# Nanobody mutants against RelE

The target is the bacterial addiction module toxin RelE.

Target sequence: MLKLIVTKQFESDFKKIPLEIKKITEIFLNSLKENPFDDNLKIKKLKGLNGNYWRLKVNFHYRLIYSITKDSIILHRIRHRKDIYRDF

Starting nanobody, numbered sequentially like the target: EVQLVESGGGLVQAGGSLRLSCAASGFSIKNYLGTWYRQAPGKEREWVAAILPNGNSAYADSVKGRFTISRDNSKNTVYLQMNSLKPEDTAVYYCNVANTDEDEPPTEYWGQGTQVTVSS

The predicted pose of the binder on its target:
Amino acid sequence: MLKLIVTKQFESDFKKIPLEIKKITEIFLNSLKENPFDDNLKIKKLKGLNGNYWRLKVNFHYRLIYSITKDSIILHRIRHRKDIYRDF
Amino acid sequence: EVQLVESGGGLVQAGGSLRLSCAASGFSIKNYLGTWYRQAPGKEREWVAAILPNGNSAYADSVKGRFTISRDNSKNTVYLQMNSLKPEDTAVYYCNVANTDEDEPPTEYWGQGTQVTVSS
Repeated sequence: MLKLIVTKQFESDFKKIPLEIKKITEIFLNSLKENPFDDNLKIKKLKGLNGNYWRLKVNFHYRLIYSITKDSIILHRIRHRKDIYRDF
Repeated sequence: EVQLVESGGGLVQAGGSLRLSCAASGFSIKNYLGTWYRQAPGKEREWVAAILPNGNSAYADSVKGRFTISRDNSKNTVYLQMNSLKPEDTAVYYCNVANTDEDEPPTEYWGQGTQVTVSS
């Protein structure tokens, strides 16, 4: 089971999102900790970025950006899809 | 002819149970997040529960322990089992499904709603 590492940016983002999105994000994160490459989650690796970055649709509006190391998932952003890449 | 249709609402006494169904046609819910919302007259829509394509689920605190969201992909349907119903649960219940597939454009569908009325 992978560790979660929470960045300062993710922490700030997480405080701002609706409770619904917090709870849905948490169950996605629990799934990723067990199997970060679960085919049922249909995640996308982001190309052209420095690092092992991935994106996931939380619902219609919200997106999660994270990276994967050997033993950890590093949480970078959780935002509305219109803002997900702003200043990234 | 894409449709998402809720059913199973009705009138029930406090303490009773109902099971809501949310049946999809014209598309597969396999890779969709399923979500139930509810809205009482004069109130904002309230999130109730969500279920991931892999079956993991989350609940609003007000319904946790009493409601169970589930899915049956072979029947292309999302369910909400509602037990120990209270008058405060009275609302129109709406089903929403949204794809989680990052290789597809974002898509969501809403049902028309089904009325649940819990008498004291």

All structures and binding outcomes here are computed predictions, and none has been measured.

## L52D and N99D

The binder's Leu52, in CDR2, rests against target Ile27 and Phe28, while Asn99 in CDR3 grazes target Lys57. Carrying L52D and N99D, the modelled complex appears far less stable than the starting one. The mutant has no reliable pose. A charge against hydrophobic side chains is plausibly costly, but either mutation could be responsible.

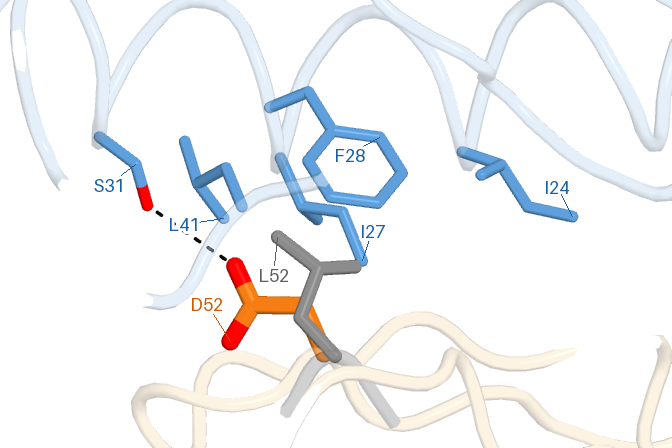
L52D, with the old side chain in gray, the new one in orange and target residues including Ile27 and Phe28 in blue. The close-ups each come from a single predicted structure, whose polar contacts are dashed; the text counts only contacts that most of the models share.

## A98S

Ala98 in CDR3 lies against target Phe60. In this binder, A98S boosts predicted binding and gives the new working design. Serine keeps the same contact, so the gain has no clear explanation, though a small hydroxyl may suit the nearby target backbone.

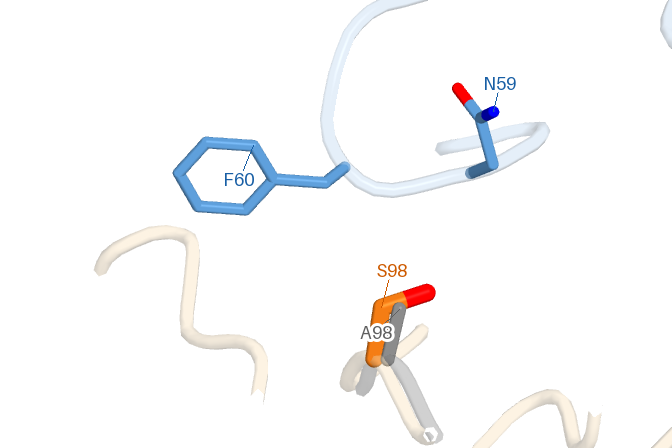
A98S beside target Asn59 and Phe60.

## S98W

Ser98 now supplies that contact with target Phe60. In silico, the S98W mutant's affinity falls far below that of the working design. Tryptophan reaches target Val58, Asn59 and Phe60, but binder Leu33 trades target Ile24 and Asn59 for Phe28, and binder Glu102 loses target Leu56. The bulky ring probably displaces its neighbors.

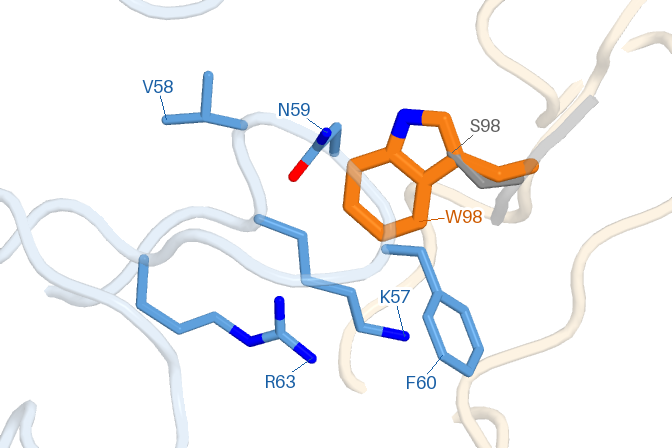
S98W with target Val58, Asn59 and Phe60.

## N99R

Asn99 has only a glancing contact with target Lys57. Carrying N99R, the binder is predicted to form a much weaker interaction than the working design does. Arginine makes the same slight contact. Repulsion from the lysine is possible, but the contacts do not account for so large a loss.

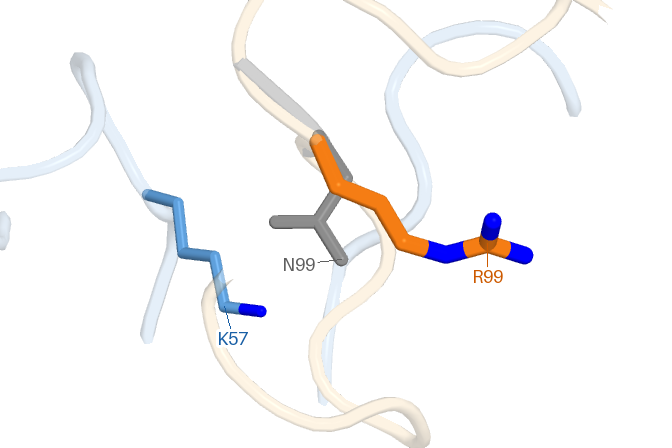
N99R near target Lys57.

## Y59R and D103N

Tyr59 in CDR2 brushes target Lys23, and Asp103 in CDR3 has no persistent partner. Were the binder to take on Y59R and D103N, the expected result would be little change in binding, so the working design stands. Arg59 still brushes Lys23 and Asn103 just reaches target Ile43, suggesting that both positions are peripheral.

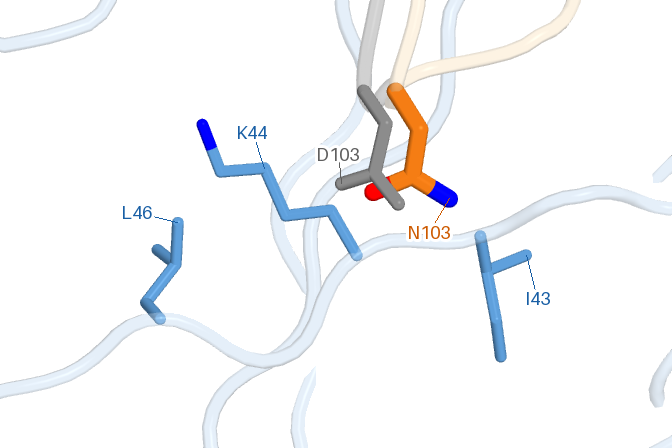
D103N near target Ile43 and Lys44.

## S57T and S98N

Ser57 in CDR2 skims target Ile27, and Ser98 meets target Phe60. S57T with S98N renders the binder much less potent in the prediction. Thr57 remains marginal, while Asn98 contacts target Asn59 and Phe60 and hydrogen bonds to the Phe60 backbone. These added contacts leave the loss unexplained.

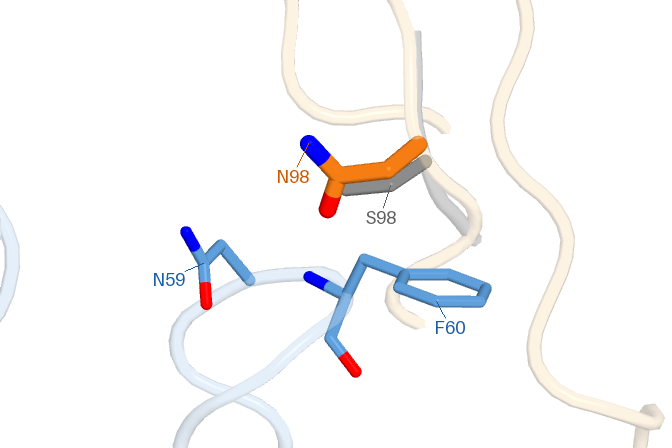
S98N beside target Asn59 and Phe60.

## P53I and T100I

Pro53 in CDR2 grazes target Asn40, and Thr100 in CDR3 lightly touches target Phe28, Leu41, Lys42 and Lys57. Carrying P53I and T100I, the modelled complex appears about as stable as the working design, which is retained. Ile53 settles against Asn40 and Lys42, and Ile100 against Phe28, Lys42 and Lys57. Extra hydrophobic contact here seems to bring no net benefit.

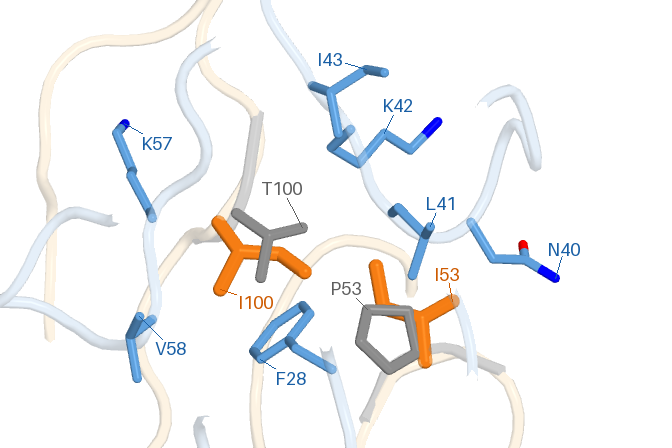
T100I and P53I with target Phe28, Asn40, Lys42 and Lys57.

## T100V and E102I

Thr100 is loosely engaged, whereas Glu102 in CDR3 forms a salt bridge with target Arg55, hydrogen bonds to the Lys57 backbone and lies along Lys44, Leu56 and Lys57. In this binder, T100V with E102I reduces predicted binding. Val100 contacts target Lys42. Ile102 keeps the packing and shows a backbone hydrogen bond with Lys42, but loses the salt bridge and the bond to Lys57. Removing an acid from this basic patch is the likelier cause.

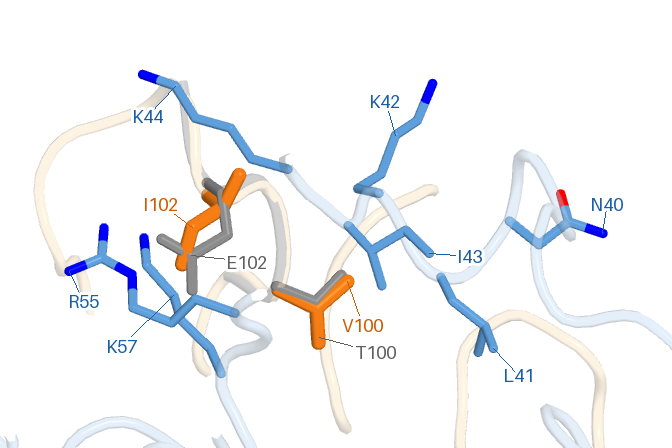
E102I and T100V with target Lys42, Lys44, Arg55 and Lys57.

## L33I and D103V

Leu33 in CDR1 sits against target Ile24 and Asn59, while Asp103 has no lasting contact. In silico, the affinity of the L33I, D103V mutant declines sharply relative to the working design. Ile33 meets target Phe28 and Val58 instead, and Val103 finds no partner. Branching nearer the backbone may spoil the fit at 33, though neither mutation is tested alone.

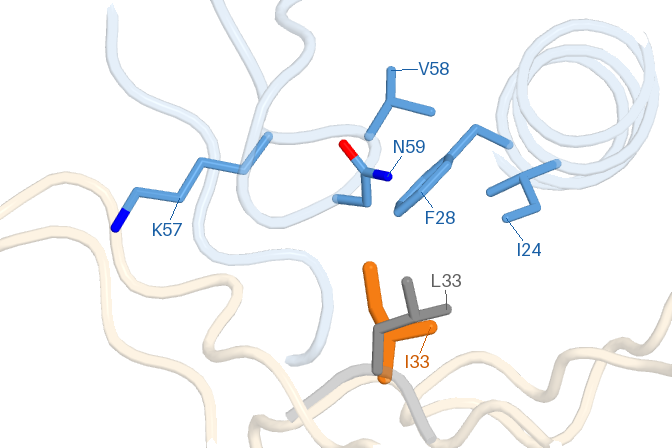
L33I among target Ile24, Phe28, Val58 and Asn59.

## P53F and D101E

Pro53 lies at the edge of target Asn40, and the backbone of Asp101 in CDR3 hydrogen bonds to target Lys57. Carrying P53F and D101E, the binder forms a weaker predicted interaction than the working design. Phe53 leans on target Asn40 and Leu41, while Glu101 keeps the backbone bond and contacts Lys42. No lost contact explains the decline.

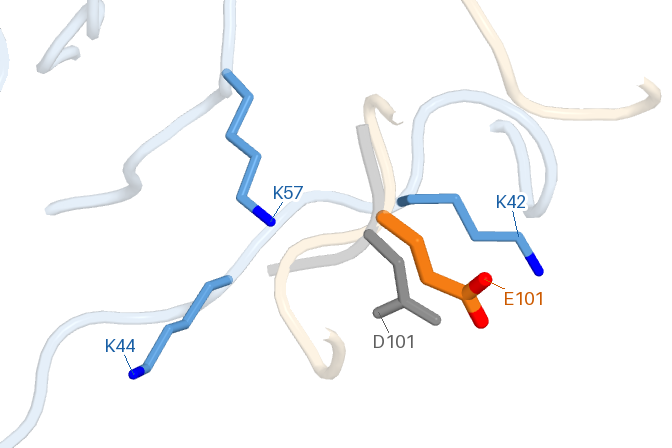
D101E near target Lys42 and Lys57.

## P53E and E102Q

Pro53 makes little contact, while Glu102 pairs with target Arg55. Were the binder to take on P53E and E102Q, the expected result would be a large loss of binding. Glu53 only skims target Asn40. Gln102 hydrogen bonds to Arg55 and to the target backbone at Lys42 and Lys57, but cannot form a salt bridge. As with isoleucine, the missing charge may matter, although P53E could contribute.

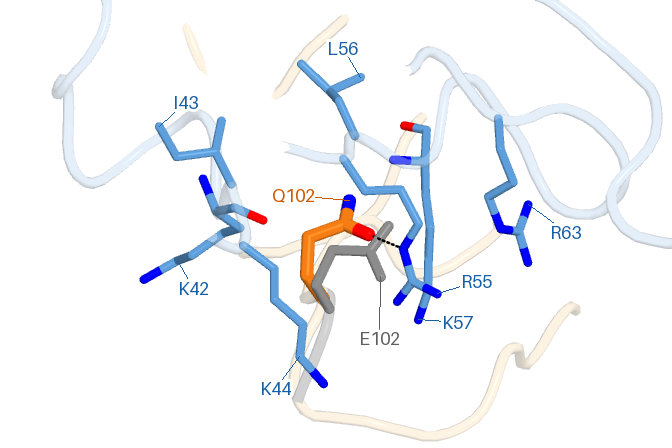
E102Q with target Lys42, Arg55 and Lys57.

## S98N

Ser98, against target Phe60, is now mutated on its own. S98N renders the binder less potent by prediction. Asparagine again adds target Asn59 and a bond to the Phe60 backbone, yet it may be too large for the site. The earlier pairing fared worse still, hinting that S57T carries its own cost.

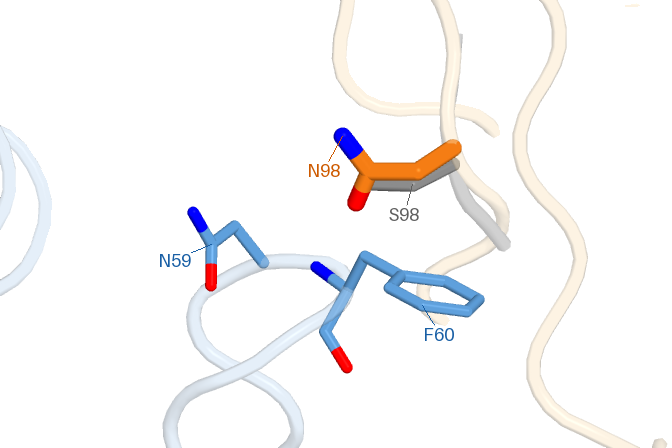
S98N with target Asn59 and Phe60.

## S57H and P106W

Ser57 is in slight contact with target Ile27, and Pro106 in CDR3 nestles against target Lys57, Phe60 and Arg81. Carrying S57H and P106W, the modelled complex appears far less stable than the working design. His57 stays marginal, and Trp106 exchanges Arg81 for target Asn59. Binder Leu33, Ala58 and Ser98 all lose contacts, suggesting that added bulk shifts the interface.

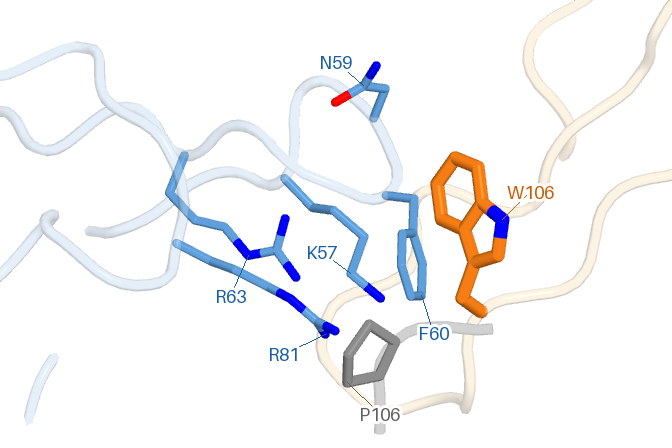
P106W among target Lys57, Asn59, Phe60 and Arg81.

## Y59H and T100V

Tyr59 brushes target Lys23, and Thr100 sits loosely near target Phe28, Leu41, Lys42 and Lys57. In this binder, Y59H with T100V leaves predicted binding essentially unchanged, and neither is adopted. His59 remains peripheral and Val100 contacts Lys42. Valine thus seems tolerated, which points to E102I as the source of the earlier loss.

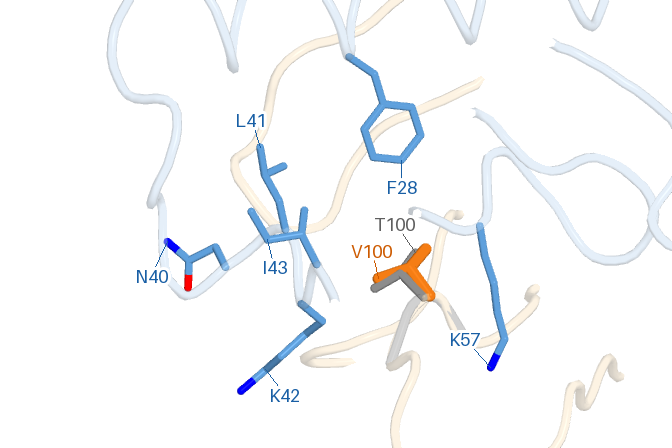
T100V near target Phe28, Lys42 and Lys57.

## L52F

Leu52 covers target Ile27 and Phe28. In silico, the L52F mutant's affinity drops far below that of the working design, and its pose is too uncertain to assign contacts. Since phenylalanine is also hydrophobic, the site probably depends on leucine's size and shape.

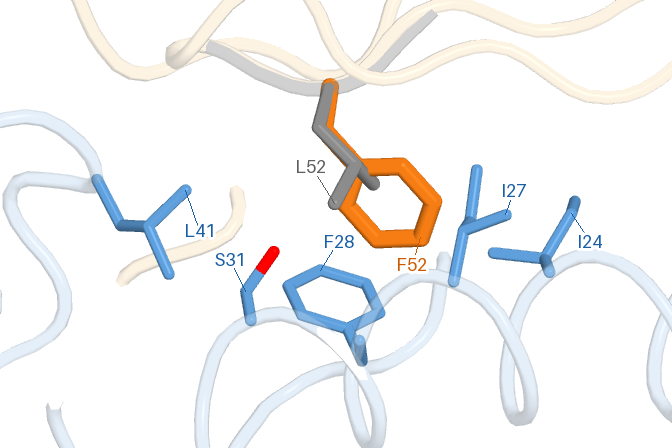
L52F laid onto the earlier design's pose, beside target Ile27 and Phe28.

## T100G and P106D

Thr100 has only light contacts, and Pro106 lies against target Lys57, Phe60 and Arg81. Carrying T100G and P106D, the binder forms a stronger predicted interaction, and this mutant becomes the working design. Asp106 makes salt bridges with target Lys57, Arg63 and Arg81 while keeping Phe60, and binder Ser98 gains a hydrogen bond to the Phe60 backbone. Charge complementarity is the likely reason, though Gly100, itself hardly in contact, may help the loop adjust.

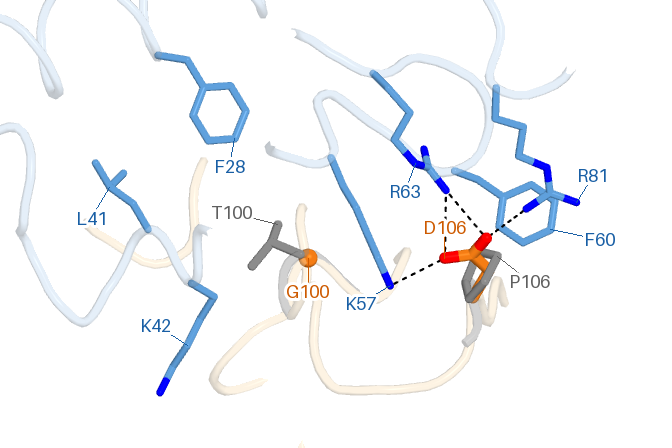
P106D and T100G with target Lys42, Lys57, Phe60, Arg63 and Arg81.

## A50F and D101G

Ala50 in CDR2 contacts target Ile24, while Asp101 lies against target Lys42 and bonds through its backbone to Lys57. Were the binder to take on A50F and D101G, the expected result would be a large loss of binding. Phe50 spreads over target Lys23, Ile24 and Ile27, and Gly101 keeps only the backbone bond. Binder Asn54 and Asn56 both lose hydrogen bonds to target Ser31. The ring may push CDR2 away, and removing the acid could also hurt.

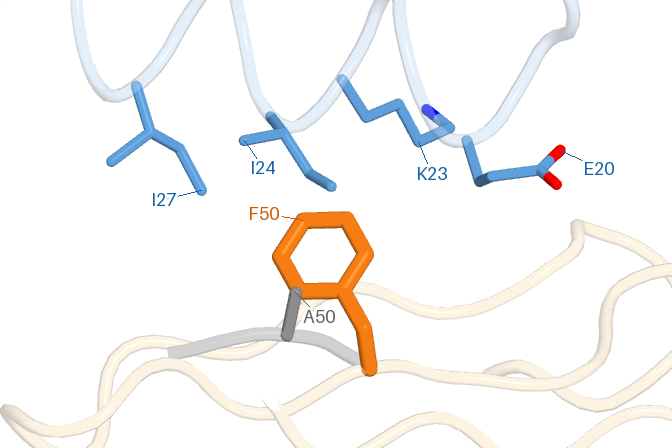
A50F against target Lys23, Ile24 and Ile27.

## N56W and D103N

Asn56 in CDR2 hydrogen bonds to target Ser31, and Asp103 grazes target Lys44. N56W with D103N renders the binder more potent in the prediction, and both are kept. Trp56 gives up the hydrogen bond and lies across target Ile27, Asn30 and Ser31. Binder Asn54 gains target Asp38 and Leu41, while Ser98 loses its bond to the Phe60 backbone. Asn103 has no stable contact, so tryptophan covering the helix is the likelier contributor, though it is not tested alone.

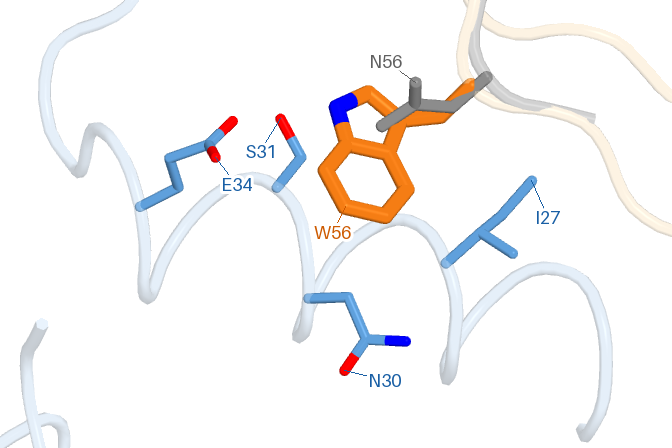
N56W with target Ile27, Asn30 and Ser31.

## The final design

The best design combines N56W, A98S, T100G, D103N and P106D. It is predicted to bind far better than the start, with a confidently modelled interface.

Final sequence: EVQLVESGGGLVQAGGSLRLSCAASGFSIKNYLGTWYRQAPGKEREWVAAILPNGWSAYADSVKGRFTISRDNSKNTVYLQMNSLKPEDTAVYYCNVSNGDENEPDTEYWGQGTQVTVSS

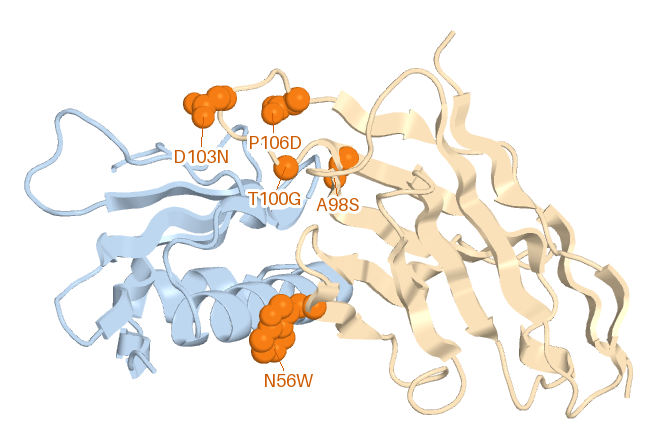
The whole final complex, with the target in pale blue, the binder in pale orange and side chains that differ from the start as orange spheres.

## What the predictions favor against RelE

On the target's basic face, the predictions favor acids in CDR3: Glu102 paired with target Arg55, and Asp106 among target Lys57, Arg63 and Arg81. Binder Asp101 and Glu104 hold Lys57 through their backbones. Position 98, beside target Phe60, prefers a small side chain, with serine the best of those tried.

Along the target helix, they favor keeping binder Leu33, Ala50 and Leu52 as a close hydrophobic fit to target Ile24, Ile27 and Phe28, with room for tryptophan at 56. The framework completes this face, with binder Tyr37 and Trp47 on target Glu20, and binder Asp61 paired with target Lys23.

Binder positions 59, 100 and 103 appear more tolerant. The predictions argue against bulk at 98, phenylalanine at 52 and arginine at 99. Less certainly, because they come only in pairs, large rings at 50 or 106 and neutral replacements for Glu102 are also best avoided. Added contacts alone are a poor guide to predicted binding on this surface.